The target is a DUF985 domain-containing protein from Actinomycetes, and the sequence here may be a single domain of it. The site is made mostly of loops, with a few strand and helix residues, and mixes prolines and aromatic rings with charged side chains.

Target sequence: MNSHESDEQDGTATAEALAAHFSLTPLPREGGRFRRLWAGPPRADGRPEGTAIVMLLTASPDDYSALHRLPSDEIWHHYLGDPLHLLLLHPDGTATTPVLGPDVLGAGQHVQLTVPAGTWMGARVAPGGAWTLFGCTMAPGYTDAGYEHGDAEALARAHPRHAATIRELGR

Starting design, a 74-residue minibinder: SKMADNFDLTAQQKIYVNFLVAELADFVGKKAAGGVSKHELDDLEFKIWMTLSQIKEELTPEEYERFLRLFAAR

The two are predicted to dock like this:
Amino acid sequence: MNSHESDEQDGTATAEALAAHFSLTPLPREGGRFRRLWAGPPRADGRPEGTAIVMLLTASPDDYSALHRLPSDEIWHHYLGDPLHLLLLHPDGTATTPVLGPDVLGAGQHVQLTVPAGTWMGARVAPGGAWTLFGCTMAPGYTDAGYEHGDAEALARAHPRHAATIRELGR
Amino acid sequence: SKMADNFDLTAQQKIYVNFLVAELADFVGKKAAGGVSKHELDDLEFKIWMTLSQIKEELTPEEYERFLRLFAAR
């Protein structure tokens, strides 16, 4: 009978089972694995009224959401697993480091977090965590034309107090 | 004729697929025109891959293979 002696092996097995369950596929530049589970009806111009994805990140060193920016608000939702640490670089030049996760009353984590349009965002599973399953929703819906991938060196120069973290979230 | 008219799609799917095809054509055109930085080229290649994946989700495997041939011919 197999023992549950290794939390890393149990966490990895669970993450892979979730990836298989949702038929998640890799996201080459941003990173992670995802699947779009819903798209609302198209507007007259063809853009969906809204979109929702499920996404998985693990503790693997290369498994993070690289810094990117969208021209519309994106809402992040914690579903299962460990907390997720975000870096947000706001249009006014400030930066924040919110945590997406279930411990709302104790640690001040967010189960639902709005990233406003024009904010650079990146994310990684919290230190000591194994995986996070979360969602991202947009209204109006996501378009590839709106996706802007971060230039880590340019962002680090613009935000010197966060330069190390920015480079760690570069791809 | 519109690309989506070649496939067995609902009216809403045709609106969406034609939108995706228009975005794909724009990204491919920008890549082919050149004169972009390495960062921008990498971004265009990612967007092409993503848009193709989204078109694939709306089509059967046979329809997607036919789409690729029709798109390359344009």

All structures and binding changes here are computed predictions, not laboratory measurements.

At the start, binder helix 1 lies against target Arg36, Pro42 and Gly46 to Pro48. Helix 2 meets target Leu27 to Arg29, Phe34, Tyr147 and His149, and both helices reach target Asp144. The starting design is the first lead.

## Mutant 1: position 16

What does asparagine in place of Tyr16 do in binder helix 1?

Prediction: This mutant is expected to be a much weaker binder. The tyrosine hydrogen-bonds to target Arg36 and rests against that arginine, Pro42 and Pro48. Asparagine is also polar, but probably too short to do both jobs, and no reliable complex emerges. Tyr16 stays.

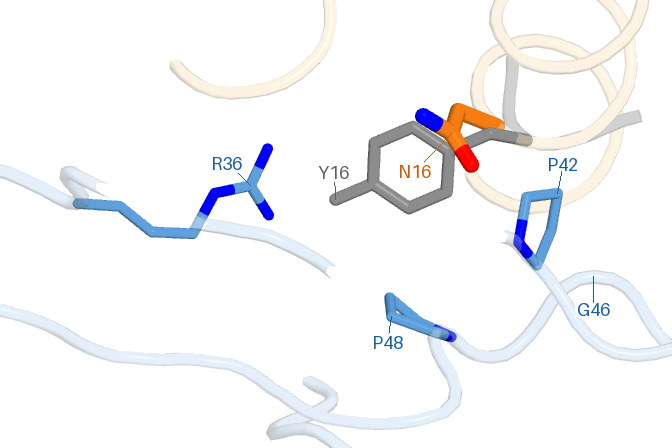
Asparagine (orange) in place of Tyr16 (gray), overlaid on the lead's pose, with target Arg36, Pro42 and Pro48 in blue. In every panel, a dashed line is a polar contact in that particular model; some don't hold up in repeat predictions, and the text doesn't count them.

## Mutant 2: position 19

One turn along, how does leucine in place of Phe19 fare?

Prediction: Predicted affinity decreases sharply. The ring lies against target Gly46, Arg47 and Thr143, whereas the mutant has no dependable placement. Leucine is still hydrophobic, which suggests that the ring's size or flat face matters. The lead is unchanged.

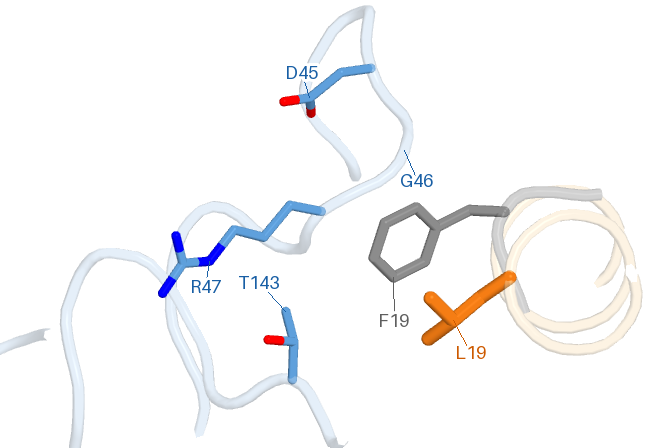
Leucine in place of Phe19, overlaid on the lead's pose beside target Gly46, Arg47 and Thr143.

## Mutant 3: position 50

In helix 2, what follows from phenylalanine in place of Met50?

Prediction: The replacement is computed to be strongly unfavorable. Methionine touches target Leu27 and Phe34, and phenylalanine keeps both while adding Tyr142 and Asp144. These contacts do not explain the loss, though a rigid ring may fit less comfortably than a flexible chain. Met50 is kept.

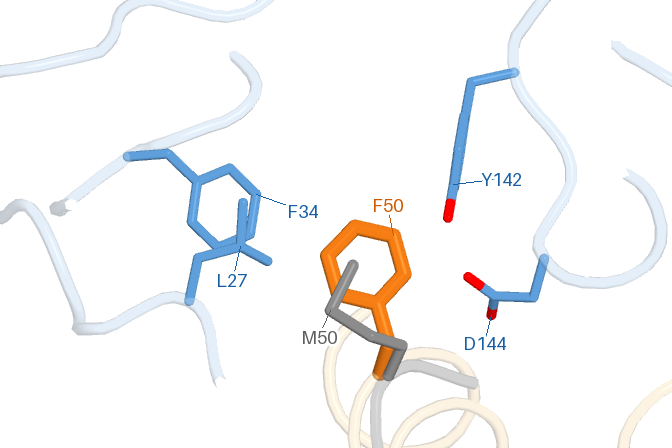
Phenylalanine in place of Met50, among target Leu27, Phe34, Tyr142 and Asp144.

## Mutant 4: positions 19, 23 and 42

What about proline in place of Phe19, glutamine in place of Glu23 and serine in place of Asp42, all together?

Prediction: The modelled interaction gets far weaker, and none is adopted. In the lead, Phe19 covers the target's Gly46 loop, Glu23 sits near like-charged target Asp144, and Asp42 grazes target Arg29. The mutant cannot be positioned reliably. Proline removes the ring and may disrupt helix 1, but its effect is not isolated.

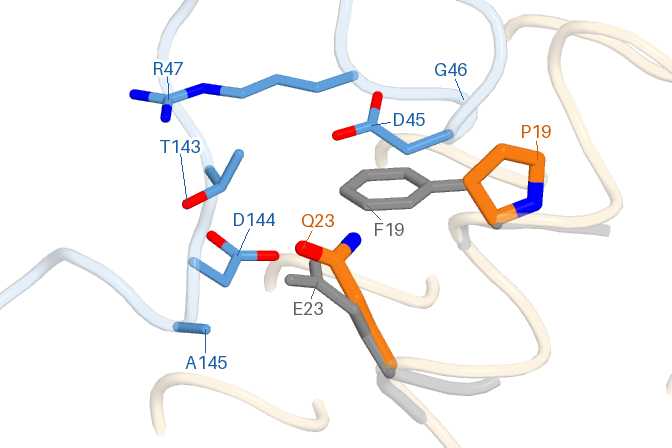
Proline in place of Phe19 and glutamine in place of Glu23, overlaid on the lead's pose near target Gly46, Arg47 and Asp144.

## Mutant 5: position 51

How does helix 2 respond to tyrosine in place of Thr51?

Prediction: A much weaker binder is expected. Threonine hydrogen-bonds to target Asp144 through both backbone and side chain. Tyrosine carries its hydroxyl much farther out on a bulky ring, plausibly spoiling that close fit, and the binding geometry becomes uncertain. Thr51 remains.

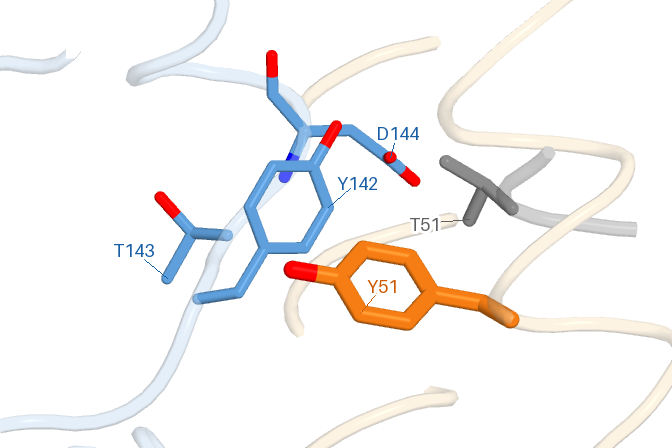
Tyrosine in place of Thr51, overlaid on the lead's pose by target Tyr142, Thr143 and Asp144.

## Mutant 6: position 12

What happens with glutamate in place of Gln12, in helix 1?

Prediction: Predicted affinity increases, and this mutant becomes the current lead. Both side chains lean on target Pro42, so the contact alone gives no explanation. The added negative charge may suit the wider surroundings, which include target arginines.

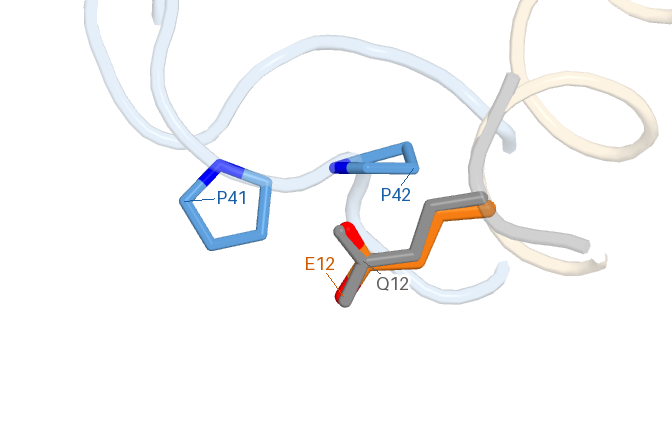
Glutamate in place of Gln12, next to target Pro41 and Pro42.

## Mutant 7: position 15

With Glu12 carried forward, what is the effect of phenylalanine in place of Ile15?

Prediction: It is computed to be highly unfavorable, so Ile15 stays. Either residue touches target Pro42, leaving the cause unclear. Aromatic rings often stack well on proline, but this one may be too large for the space.

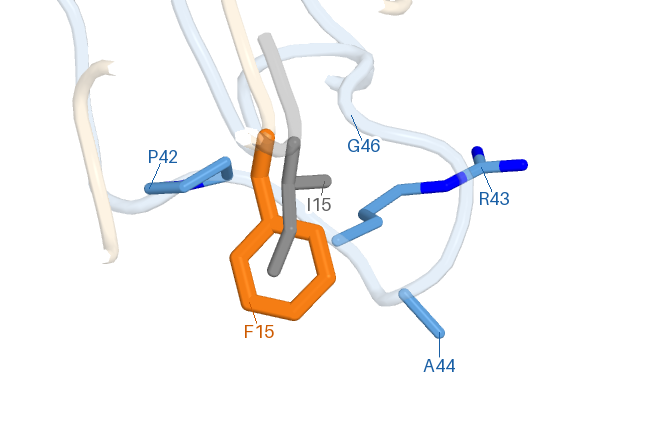
Phenylalanine in place of Ile15, beside target Pro42, Arg43 and Ala44.

## Mutant 8: positions 19, 47 and 50

How do glutamine in place of Phe19, isoleucine in place of Lys47 and arginine in place of Met50 act together?

Prediction: Predicted affinity decreases greatly, and all are discarded. No trustworthy complex forms in the model. Glutamine gives up the aromatic ring, isoleucine cannot reproduce lysine's hydrogen bond to the target Tyr147 backbone, and arginine puts charge where methionine meets target Leu27. Any of these could contribute.

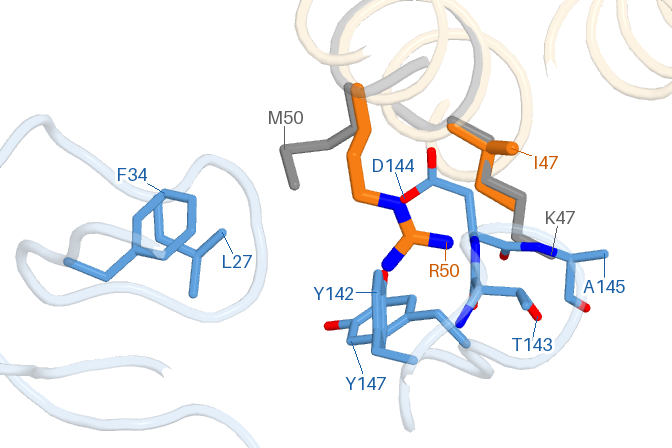
Arginine in place of Met50 and isoleucine in place of Lys47, overlaid on the lead's pose near target Leu27, Asp144 and Tyr147.

## Mutant 9: position 39

What does leucine in place of His39 bring to helix 2?

Prediction: The modelled interaction gets weaker. Histidine touches target His149 and Asp151 and hydrogen-bonds to the His149 backbone. Leucine retains only the Asp151 contact, so losing the hold on His149 is the likely cost. His39 is retained.

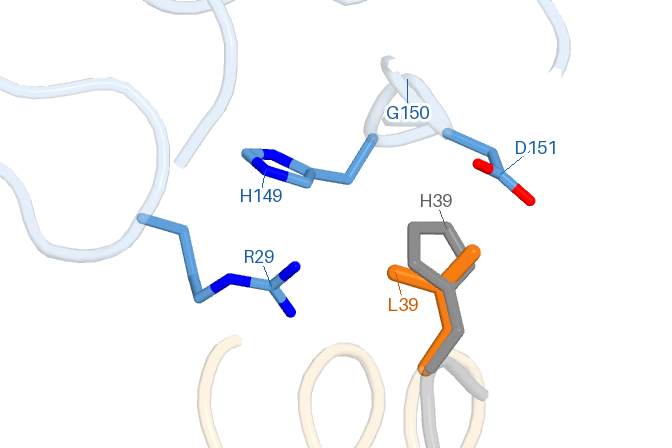
Leucine in place of His39, with target His149, Gly150 and Asp151.

## Mutant 10: position 43

A turn farther along, what comes of glutamine in place of Asp43?

Prediction: This mutant is expected to be a stronger binder and is now the current lead. Aspartate's salt bridge with target Arg29 gives way to a hydrogen bond from glutamine to the target His149 backbone. Binder Lys47 also gains hydrogen bonds to the backbone of target Asp144 and Ala145. Together these bonds appear to outweigh the lost charge pair.

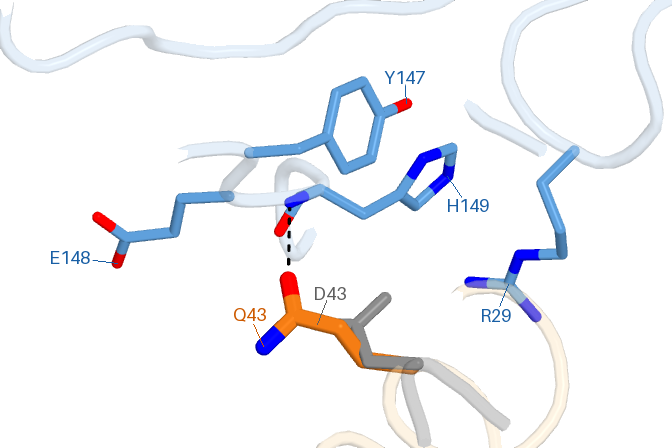
Glutamine in place of Asp43, near target Arg29, Tyr147 and His149.

## Mutant 11: position 12

Now that Gln43 is present, what does glutamine in place of Glu12 do?

Prediction: Predicted affinity decreases. Contact with target Pro42 persists, while binder Glu23 gains a hydrogen bond to the target Ala145 backbone and binder Gln54 loses one to target Asp144. The reversal agrees with mutant 6, supporting a preference for glutamate in both backgrounds. Glu12 stays.

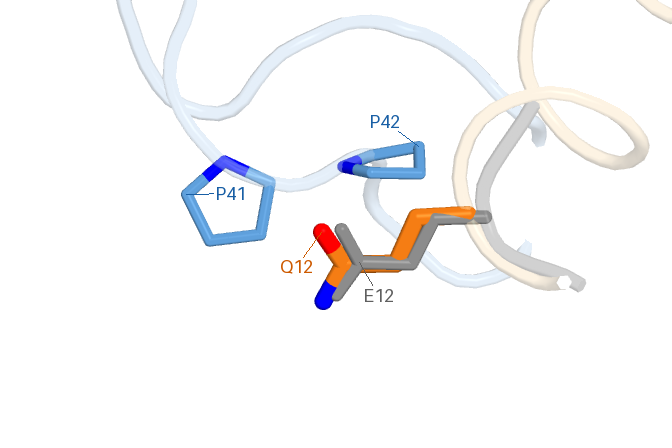
Glutamine in place of Glu12, next to target Pro41 and Pro42.

## Mutant 12: position 47

What results from a charge reversal in helix 2, glutamate in place of Lys47?

Prediction: The modelled interaction gets much weaker, and lysine is kept. It hydrogen-bonds to the backbone of target Asp144, Ala145 and Tyr147. Glutamate cannot donate such bonds and would bring negative charge toward Asp144, which may be why the mutant finds no convincing placement.

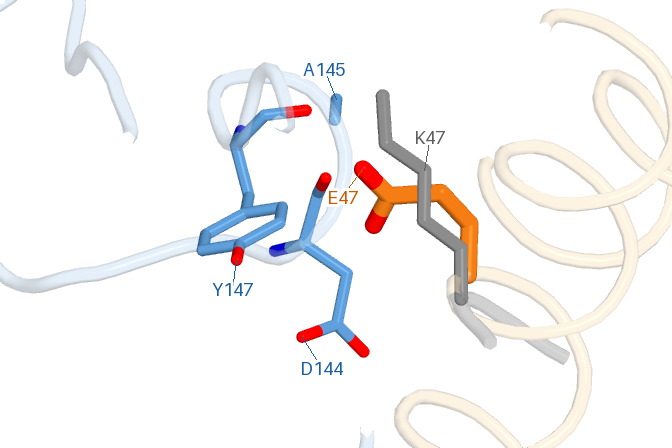
Glutamate in place of Lys47, with target Asp144, Ala145 and Tyr147.

## Mutant 13: position 58

And what of removing a charge, with glutamine in place of Glu58?

Prediction: Predicted affinity is essentially unchanged. This helix 2 glutamate forms a salt bridge with target Arg36, while glutamine makes no lasting target contact. The bridge seems to add little, perhaps because water competes for both charges. The current lead keeps Glu58.

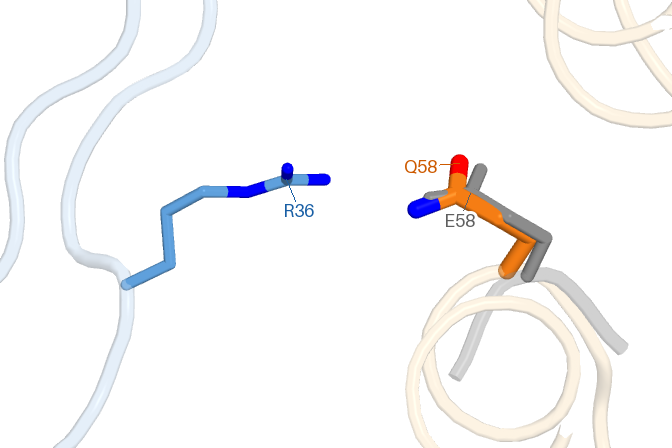
Glutamine in place of Glu58, shown with target Arg36.

## Mutant 14: position 46

How does leucine in place of Phe46 fare in helix 2?

Prediction: The replacement is computed to be very unfavorable. Phenylalanine nestles among target Leu27, Pro28, Arg29 and Tyr147, joining two separate stretches of the target chain. The smaller leucine probably cannot span them, and the complex is no longer well defined. Phe46 remains.

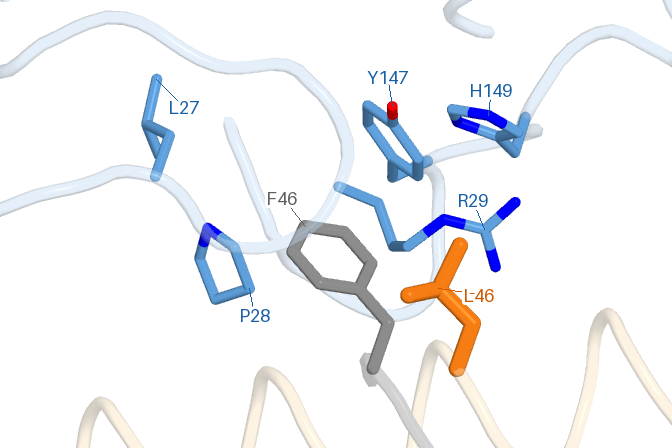
Leucine in place of Phe46, among target Leu27, Pro28, Arg29 and Tyr147.

## Mutant 15: position 39

With Gln43 nearby in the binder, what does leucine in place of His39 do?

Prediction: A far weaker binder is expected. Leucine again keeps target Asp151 but loses the packing and backbone hydrogen bond with target His149. Binder Gln43 now presses against His149, evidently without making up the difference. His39 stays.

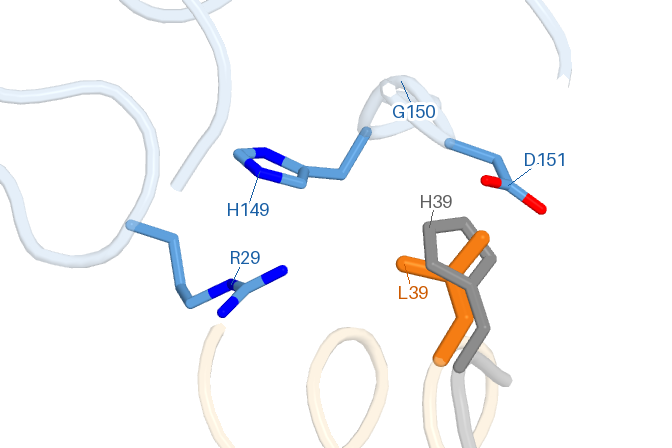
Leucine in place of His39, near target Arg29, His149 and Asp151.

## Mutant 16: position 19

Back in helix 1, what happens with threonine in place of Phe19?

Prediction: Predicted affinity decreases steeply, and Phe19 is kept. The mutant's position on the target is uncertain. Small, polar threonine presumably cannot cover target Gly46, Arg47 and Thr143. Like leucine, proline and glutamine before it, it lacks a broad aromatic face.

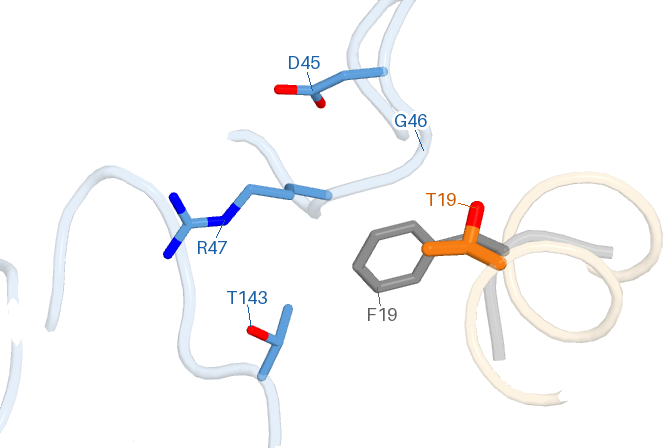
Threonine in place of Phe19, overlaid on the lead's pose beside target Gly46, Arg47 and Thr143.

## Mutant 17: positions 15, 20 and 42

What is the joint effect of leucine in place of Ile15, lysine in place of Leu20 and methionine in place of Asp42?

Prediction: The modelled interaction gets stronger, and all three enter the current lead. Leu15 preserves the contact with target Pro42. Where Leu20 has no stable target partner, Lys20 forms a salt bridge with Asp144. Met42 lies against target Arg29 and His149, whereas aspartate only brushes Arg29.

Elsewhere, binder Glu23 gains hydrogen bonds to the backbone of target Asp144 and Ala145, and binder Gln54 loses its bond to Asp144. Both charge pairing and added packing could help, but no single replacement can be credited.

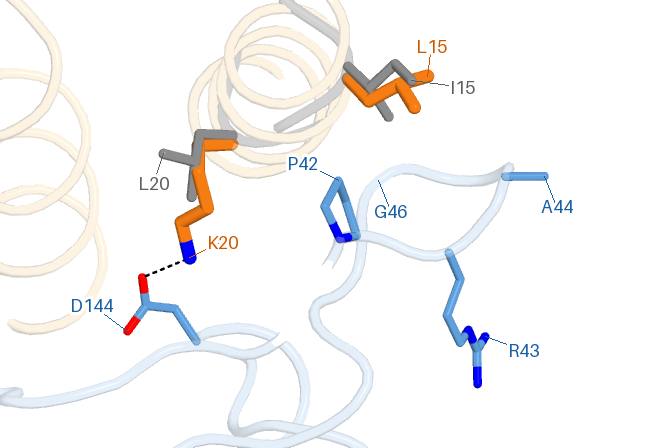
Leucine in place of Ile15 and lysine in place of Leu20, with target Pro42 and Asp144.

## Mutant 18: position 23

What does glutamine in place of Glu23 do on its own?

Prediction: It is computed to be strongly unfavorable, so Glu23 stays. Removing a negative charge near target Asp144 might seem helpful, yet the mutant has no reliable bound arrangement. Glutamate hydrogen-bonds to the backbone of target Asp144 and Ala145, and its carboxylate may accept those bonds better than an amide can.

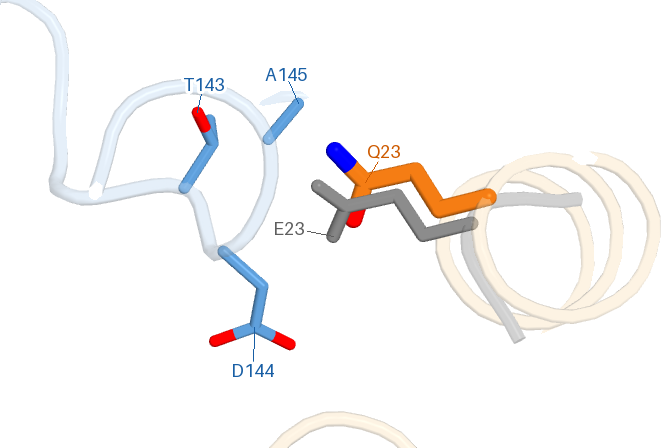
Glutamine in place of Glu23, beside target Thr143, Asp144 and Ala145.

## The resulting design

The best design overall is mutant 17, which differs from the start by carrying Glu12, Leu15, Lys20, Met42 and Gln43. It is expected to be a much stronger binder than the starting design, and its interface is predicted with confidence.

Final sequence: SKMADNFDLTAEQKLYVNFKVAELADFVGKKAAGGVSKHELMQLEFKIWMTLSQIKEELTPEEYERFLRLFAAR

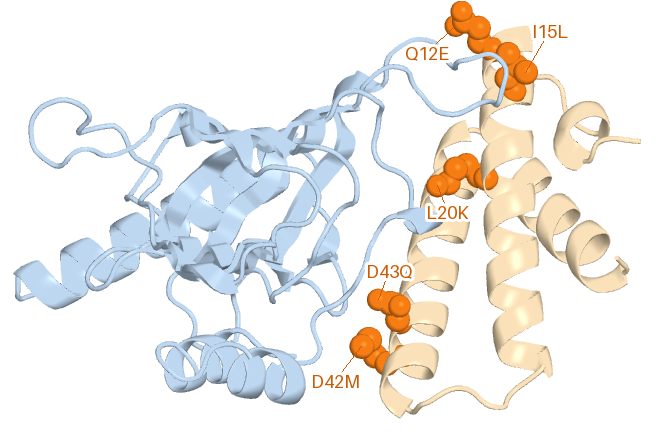
The whole final complex, with the target pale blue, the binder pale orange and side chains that differ from the start as orange spheres.

## What does this target want from a binder?

The predictions favor aromatic side chains at three binder positions: Tyr16 against target Arg36 and Pro48, Phe19 over target Gly46 and Arg47, and Phe46 between target Pro28 and Tyr147. They also favor hydrogen bonds to the target backbone from Asp144 to His149, supplied by binder Glu23, His39, Gln43 and Lys47, with the small Thr51 bonding to target Asp144.

Around these, the predictions prefer glutamate at binder position 12 and flexible methionine at 50. Leu15, Lys20 and Met42 are supported only as a group. Salt bridges from binder positions 43 and 58 appear dispensable.

The predictions argue against shrinking the three aromatic residues, putting bulky rings at binder positions 15, 50 or 51, reversing the charge of Lys47, neutralizing Glu23, or giving up the hydrogen-bonding side chain at position 39.